# Shaping a minibinder against SurE

Our target was the 5'-nucleotidase SurE from Treponema pallidum: MRILLTNDDGYQAAGIRALHAALKAAPEGYEVTVVAPDRDRSAVSHGITTLEPVTVKEVEPGIWSCSGTPVDCVNRALRQVCVGTPPDVVVSGINEGENLGTDIVFSGTVAAARQAVMYGIAGIAASLLPVSDFGTGCRFQALARFVARHVRALAALSSEDVLVNINARSAQAYARACYARVASSDI

We started from this 63-residue minibinder: SFREFLESLGIENVDAATIELDDDAEDDDDVVVVAIVTNEDGDEYPITITFNDDNKATYEEVQ

Here is the predicted structure of the unmutated complex.
């Protein structure tokens, strides 16, 4: 199974590094490629990139920086990095902060996963709700392990036309007895 | 398949499935979630998804 990882925060962010590590460690032997924004680029990308081409650069084996948006990362991955070996699933995340309500429409994390779905590729977005836990890396590991454990099942939910959007509270584990809450928008 | 399950319930034009995870589970059980399936018109349908150890899932109507 070929997995493309991207995010909104850049290729060095703790969330995508945790997700990459968990997927690489999976016994299924997934083929994992990262194409994610250059961190410097995201600060000015939408106001200035209209005059420059979007470029990609392999910064580590199988890890690419992209000068564009998360959607540009998906497009460049499909047209350049993964030519002839398209991914079976795009996983965007793990984002620090939830993507709820109308924010789903404007989230770069979600937009990358939706772009995959528009190409007929399974699209999964993952976000971690703000927490008071110590250490940023510890917050992402449990969700990264959940995604890595269930990526085939999550991709099957996406089935070409469905965006899968995951929002999680910070935890030690999202273990086998978790109950998702029905939409909690009782306001 | 998930597509066949949705069709069996008469749910069409599905746009998204939203999953919320909570931290109160032990590591040895299947993960059971309620996902909110949203269609292109913005209608929401709760379903139950069970994630198991073999990287598969099962689906049920919420009752």
């Amino acid at each position: 199974m070929r997995i493309l990882l991207t995010n909104d925060d850049g290729y060095q962010a703790a969330g995508i590094r945790a997700l990459h590590a968990a997927l690489k460690a999976a016994p299924e032997g997934y083929e994992v490629t990262v194409v994610a924004p250059d961190r410097d680029r995201s600060a000015v990308s939408h106001g200035i990139t209209t005059l420059e081409p979007v470029t990609v650069k392999e910064v580590e084996p199988g890890i690419w920086s992209c000068s564009g948006t998360p959607v540009d990362c998906v497009n460049r991955a499909l047209r350049q990095v993964c030519v002839g070996t398209p991914p079976d699933v795009v996983v965007s995340g793990i984002n620090e902060g939830e993507n709820l309500g109308t924010d789903i429409v404007f989230s770069g994390t979600v937009a990358a996963a939706r772009q995959a779905v528009m190409y007929g590729i399974a699209g999964i977005a993952a976000s971690l709700l703000p927490v008071s836990d110590f250490g940023t890396g510890c917050r992402f590991q449990a969700l990264a392990r959940f995604v890595a454990r269930h990526v085939r099942a999550l991709a099957a939910l996406s089935s070409e036309d469905v965006l899968v959007n995951i929002n999680a509270r910070s935890a030690q584990a999202y273990a086998r007895a978790c109950y998702a809450r029905v939409a909690s928008s009782d306001i | 398949s998930f597509r066949e399950f949705l069709e069996s319930l008469g749910i069409e034009n599905v746009d998204a499935a939203t999953i919320e995870l909570d931290d109160d589970a032990e590591d040895d059980d299947d993960v059971v979630v309620v996902a909110i399936v949203t269609n292109e018109d913005g209608d929401e349908y709760p379903i139950t998804i069970t994630f198991n150890d073999d990287n598969k899932a099962t689906y049920e109507e919420v009752q």

Let's begin with the site. The binder's first strand ran alongside a target strand, making backbone hydrogen bonds with L163, N165, N167 and R169. Next door, a helical stretch of the target offered F146, H150, A153, L154 and L157 to the binder's F51, while the binder's N55 hydrogen-bonded to the target's Y30 and the helix backbone. Apart from Y30, every target residue we'll meet is numbered above 63, and the lower numbers are the binder's.

Each round mutated the best binder so far, which I'll call the template. All the structures and outcomes were computed predictions, and none was measured.

## Round 1

Following A to K at position 17 and F to M at position 51, the binder was predicted to bind far less tightly. A17 had belonged to the strand pairing and F51 had rested on the helical patch, but the variant could not be placed reliably on the target. A charge near a hydrophobic surface could be costly, as could losing the ring, and we can't separate the two. The starting design remained the template.

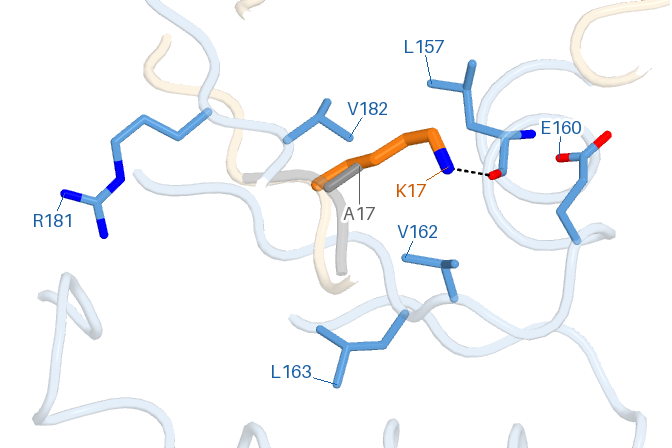
A to K at position 17 near the target's L157, V162 and L163, with the old side chain gray, the new one orange and target residues blue. The close-ups each come from a single predicted structure, whose polar contacts are dashed; the description keeps to bonds found in a majority of the models.

## Round 2

Once I to V at position 19 was in the sequence, predicted affinity was about unchanged. Valine kept the backbone hydrogen bonds to N165 and N167, which suggests that a slightly smaller branched side chain served this strand equally well. The template kept I19.

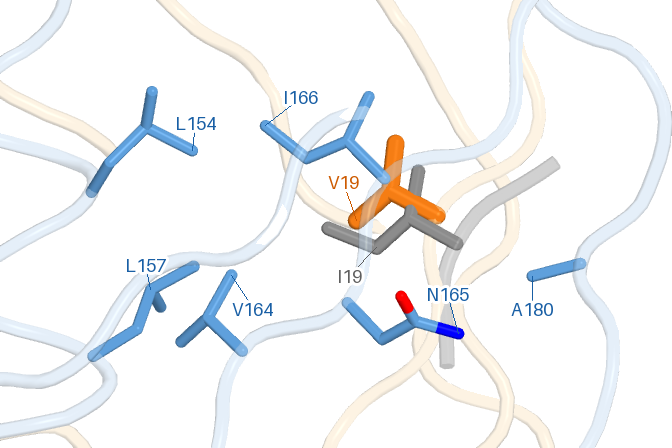
I to V at position 19, with the target's L154, V164, N165 and I166.

## Round 3

Next came F to L at position 2, a predicted regression from the template. Both side chains reached L157 from a binder loop, though elsewhere the binder's I36 lost its contact with V182. Perhaps the broader ring filled this edge better or helped position its neighbours. F2 stayed.

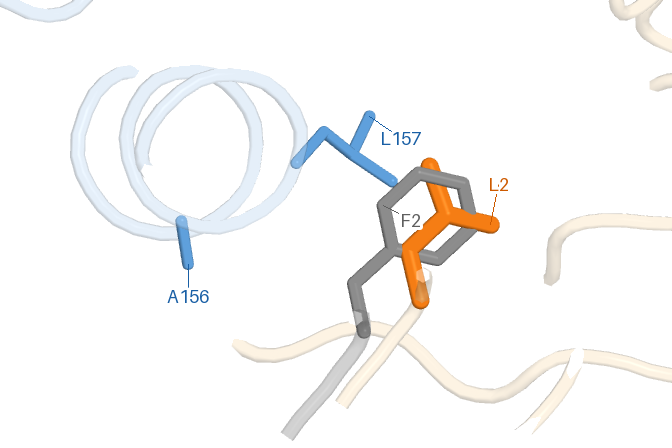
F to L at position 2, beside the target's A156 and L157.

## Round 4

When the binder underwent F to Q at position 2, V to I at position 34, I to K at position 49 and F to Y at position 51, its complex was expected to form far less readily. F2, I49 and F51 had all leaned on L157, whereas V34 had only grazed A180. No dependable bound arrangement emerged for the variant. Making the side chains around L157 more polar is a plausible cause, but no single mutation can take the blame, and none was kept.

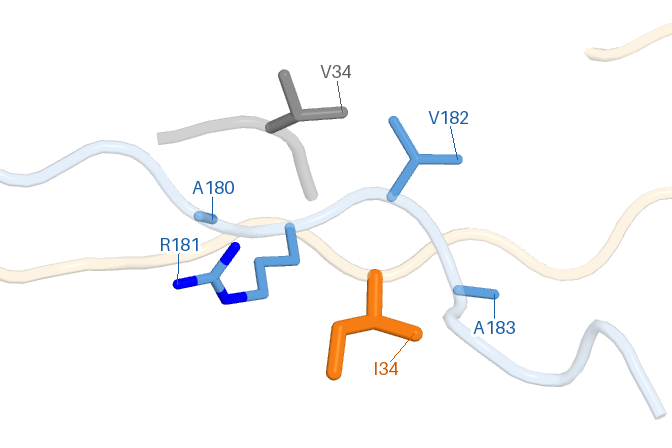
V to I at position 34 near the target's A180 and V182, with the variant laid onto the earlier design's pose.

## Round 5

Following V to L at position 31, the binder was predicted to bind about as tightly as the template. On the second strand, the longer leucine retained the contact with F146 and also reached Y174, while the binder's I36 came away from V182. Gain and loss may have cancelled, and V31 stayed.

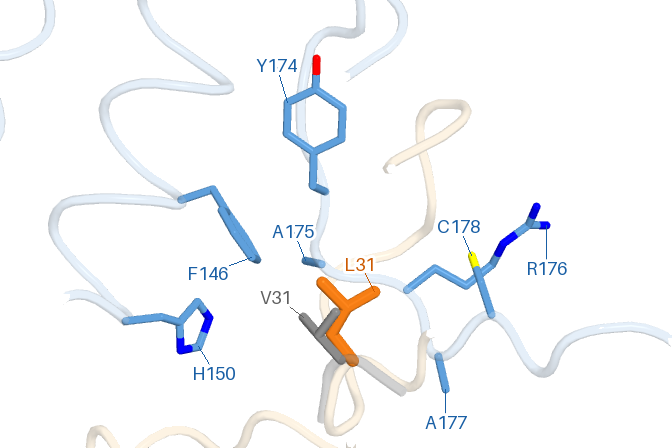
V to L at position 31, with the target's F146, H150 and Y174.

## Round 6

Once V to A at position 14 was in place, predicted affinity was higher. Valine had sat against V162 from the loop before the first strand, and alanine merely brushed D161 and V162. So the contacts don't explain the gain, although a smaller residue might have let the neighbouring strand settle more easily. This variant became the template.

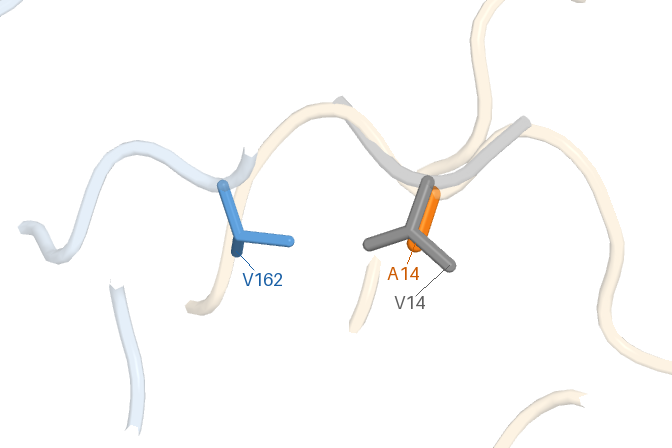
V to A at position 14, next to the target's V162.

## Round 7

This round combined A to M at position 16, I to F at position 19, E to A at position 20 and F to L at position 51, and the computed result was a regression.

Much was gained along the first strand. M16 reached beyond L163 to I104, N165 and S185, F19 met L157, V164 and A180, and A20 made backbone hydrogen bonds with C178 and Y179. But L51 lacked the old ring's contacts with F146 and L157, and the binder's N55 lost hydrogen bonds to the target's Y30 and R152. My reading is that the added contacts could not repay a looser hold on the helical patch. The template stood.

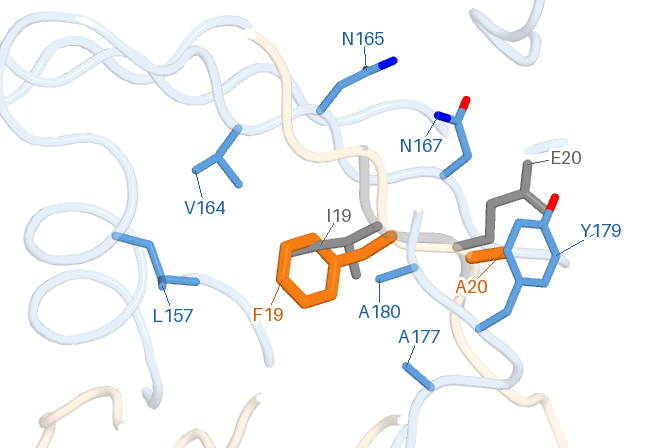
I to F at position 19 and E to A at position 20, among the target's L157, V164, N167 and Y179.

## Round 8

With D to T at position 15 and D to W at position 24, the complex was predicted to form more readily. T15 gave up the aspartate's salt bridge with R114 but stayed paired with L163. In the loop after the first strand, D24 had hardly engaged the target, whereas W24 lay against A142, L143, F146 and A168. The binder's E26 also gained a salt bridge with R145.

Covering that hydrophobic surface with a large ring is an attractive explanation, but threonine also suits strands, and neither mutation was tried alone. Both entered the template.

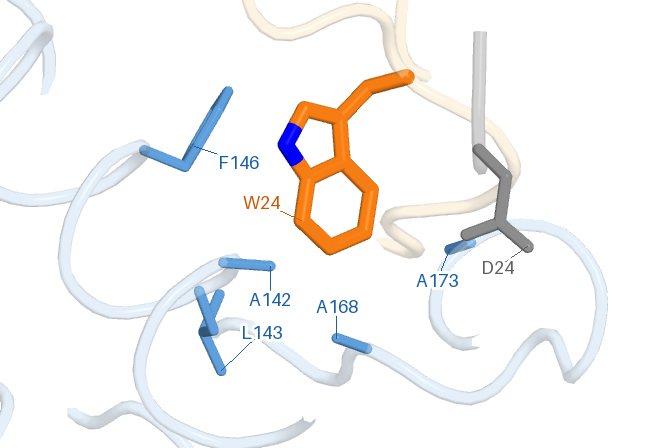
D to W at position 24 by the target's A142, L143, F146 and A168, with the old binder laid onto the new pose.

## Round 9

Following I to F at position 19 and F to M at position 51, the binder was expected to bind less tightly. F19 kept the strand pairing and the contact with I166, and added L154, L157 and V164. M51, however, no longer reached A153 or L157. As in round 7, a ring arrived at 19 while one left 51, and it apparently made a poor substitute. Both mutations were dropped.

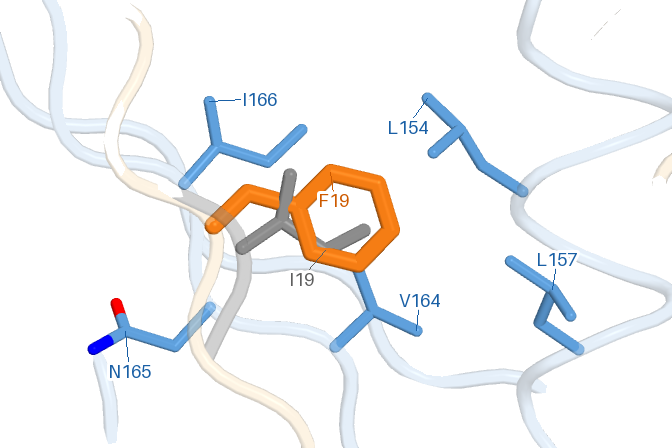
I to F at position 19, with the target's L154, L157, V164 and I166.

## Round 10

Once A to S at position 57 and Y to L at position 59 were in the sequence, modelled affinity was about the same. Both sat on the fourth strand. Serine, like alanine, only skimmed the helix, and L59 touched L157 more lightly than tyrosine had. Elsewhere, the binder's E20 gained a hydrogen bond to N167 and its R3 lost one to E160. These positions looked like a tolerant rim, and the template was unchanged.

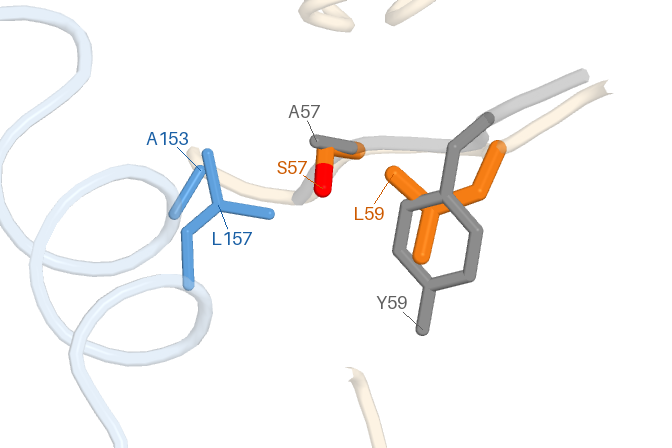
A to S at position 57 and Y to L at position 59, beside the target's A153 and L157.

## Round 11

Here the mutations were A to L at position 17, A to I at position 25, D to E at position 27 and D to L at position 53, together a predicted improvement on the template.

L17 preserved the backbone pairing and extended to L157. I25 settled against F146, where alanine had just brushed R176. E27 exchanged a backbone hydrogen bond to R149 for a salt bridge with R145, which the binder's E26 relinquished. Position 53 stayed marginal, near R149. Fuller hydrophobic cover of L157 and F146 probably helped, though the credit belongs to the group. All four were carried forward.

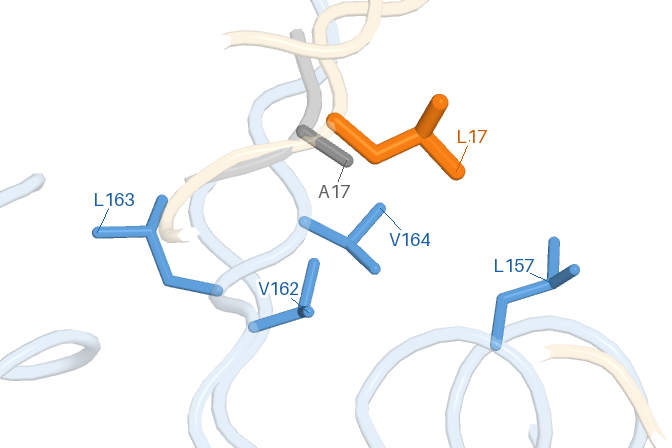
A to L at position 17, with the target's L157, V162, L163 and V164.

## Round 12

When the binder underwent L to I at position 17, L to K at position 21, E to D at position 27 and F to M at position 51, its complex was predicted to form far less readily.

I17 added contacts with V162 and V164, but K21 lost the leucine's contacts with I166 and A168 and its backbone bond to R169. D27 had no lasting partner in place of the R145 salt bridge, M51 let go of L157, and the binder's N55 lost part of its hydrogen bonding. Lysine in a hydrophobic seat is a natural suspect, but only one of several. Nothing was kept.

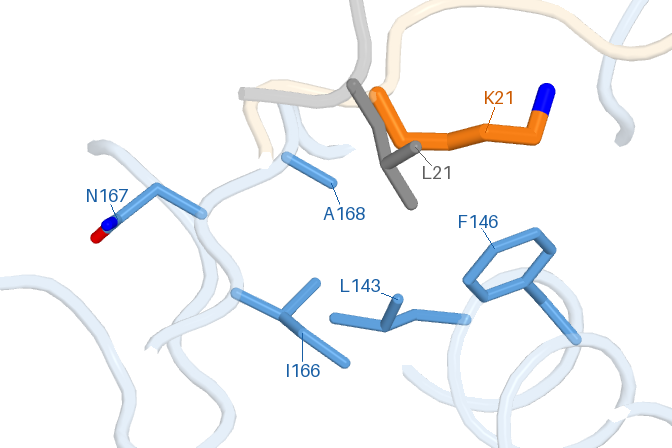
L to K at position 21, among the target's F146, I166, N167 and A168.

## Round 13

Following D to T at position 28 and K to T at position 56, predicted binding was about as tight as the template's. Loop position 28 had no persistent target contact in either form, and position 56 remained at the fringe of A153. The binder's E27 picked up a salt bridge with R149, without evident benefit. The template stayed as it was.

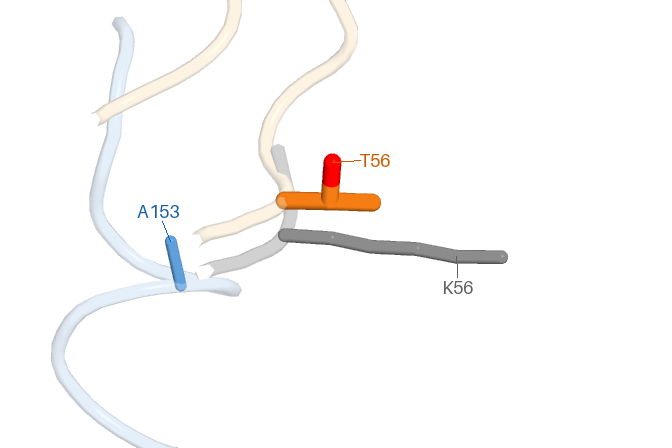
K to T at position 56, near the target's A153.

## Round 14

Once I to Y at position 19 was in the sequence, predicted affinity was far lower. Tyrosine retained the backbone bonds and the contact with I166, and also reached F146 and L154, while the binder's T15 lost a backbone hydrogen bond to R114.

Those contacts alone hardly explain so large a drop. Recall, though, that valine was tolerated here and both phenylalanine variants lost ground. I infer that an aromatic ring crowded the space between the target's strand and helix, with a buried hydroxyl perhaps adding to the cost. I19 stayed.

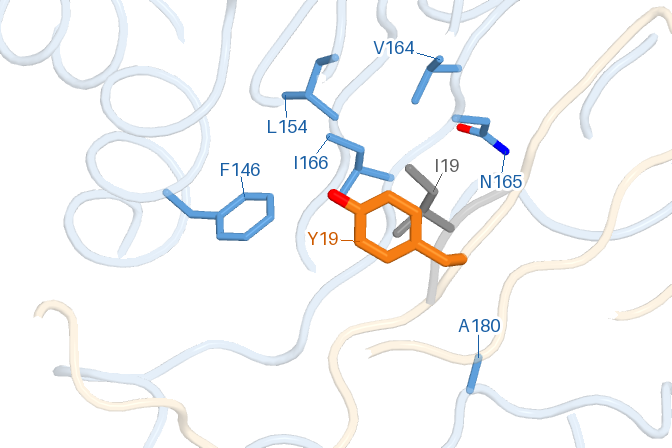
I to Y at position 19, with the target's F146, L154, V164 and I166.

## Round 15

This round brought E to D at position 20, L to Y at position 21, E to Q at position 27 and Y to F at position 59, a large predicted regression.

The shorter D20 lost the hydrogen bond to N167, though it also no longer sat close to the like-charged E98. Y21 kept its backbone pairing but traded I166 for L143. Neutral Q27 replaced the R145 salt bridge with hydrogen bonds along the helix, and F59 still met L157. Elsewhere, the binder's I49 left L157, and its T15 and N55 lost backbone bonds to R114 and A153 respectively. Extra bulk at 21 may have shifted the binder, but that mutation was not isolated. The template was retained.

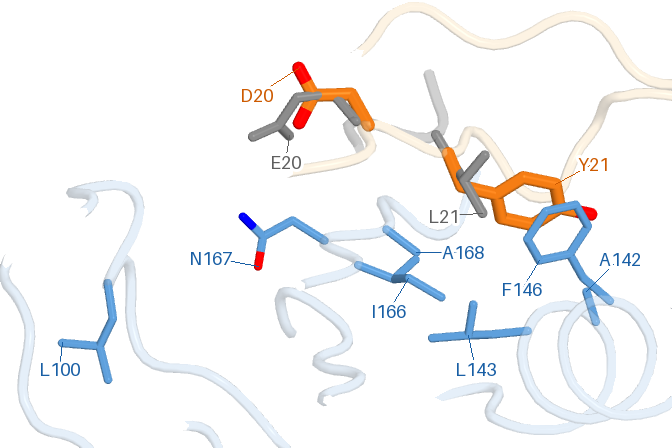
L to Y at position 21 and E to D at position 20, with the target's L143, F146, I166 and N167.

## What this target wants from a binder

The best design was the one from round 11: SFREFLESLGIENATALTIELDDWIEEDDDVVVVAIVTNEDGDEYPITITFNLDNKATYEEVQ

It carried the mutations of rounds 6, 8 and 11, had a confidently modelled interface, and was predicted to bind far better than the start.

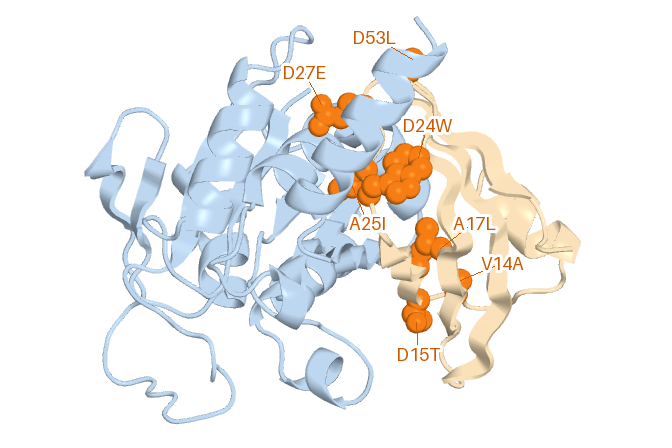
The whole final complex, with the target pale blue, the binder pale orange and side chains that differ from the start as orange spheres.

So what should you take home? The predictions favored a binder strand paired with the target's L163 to R169 through positions 15, 17, 19 and 21, with aliphatic side chains at the last three: leucine at 17, isoleucine or valine at 19, and leucine at 21.

They also favored hydrophobic cover of the helical patch, with the binder's F51 in the middle, F2 and I49 against L157, and N55 supplying hydrogen bonds alongside. Every variant that replaced F51 fared worse, although each had other mutations too. Small alanine at 14 helped on its own, while T15, the hydrophobic W24 and I25, and an acidic E27 facing R145 arrived in successful combinations. In the final model, W24 rested on Y174.

The predictions argued against aromatic bulk at 19, leucine at 2 and, less certainly, lysine or tyrosine at 21 and polar residues around L157. Changes at 28, 31, 56, 57 and 59 made little difference in the rounds confined to them. Above all, extra contacts alone did not guarantee tighter predicted binding, and the favored designs held both the strand and the helical patch.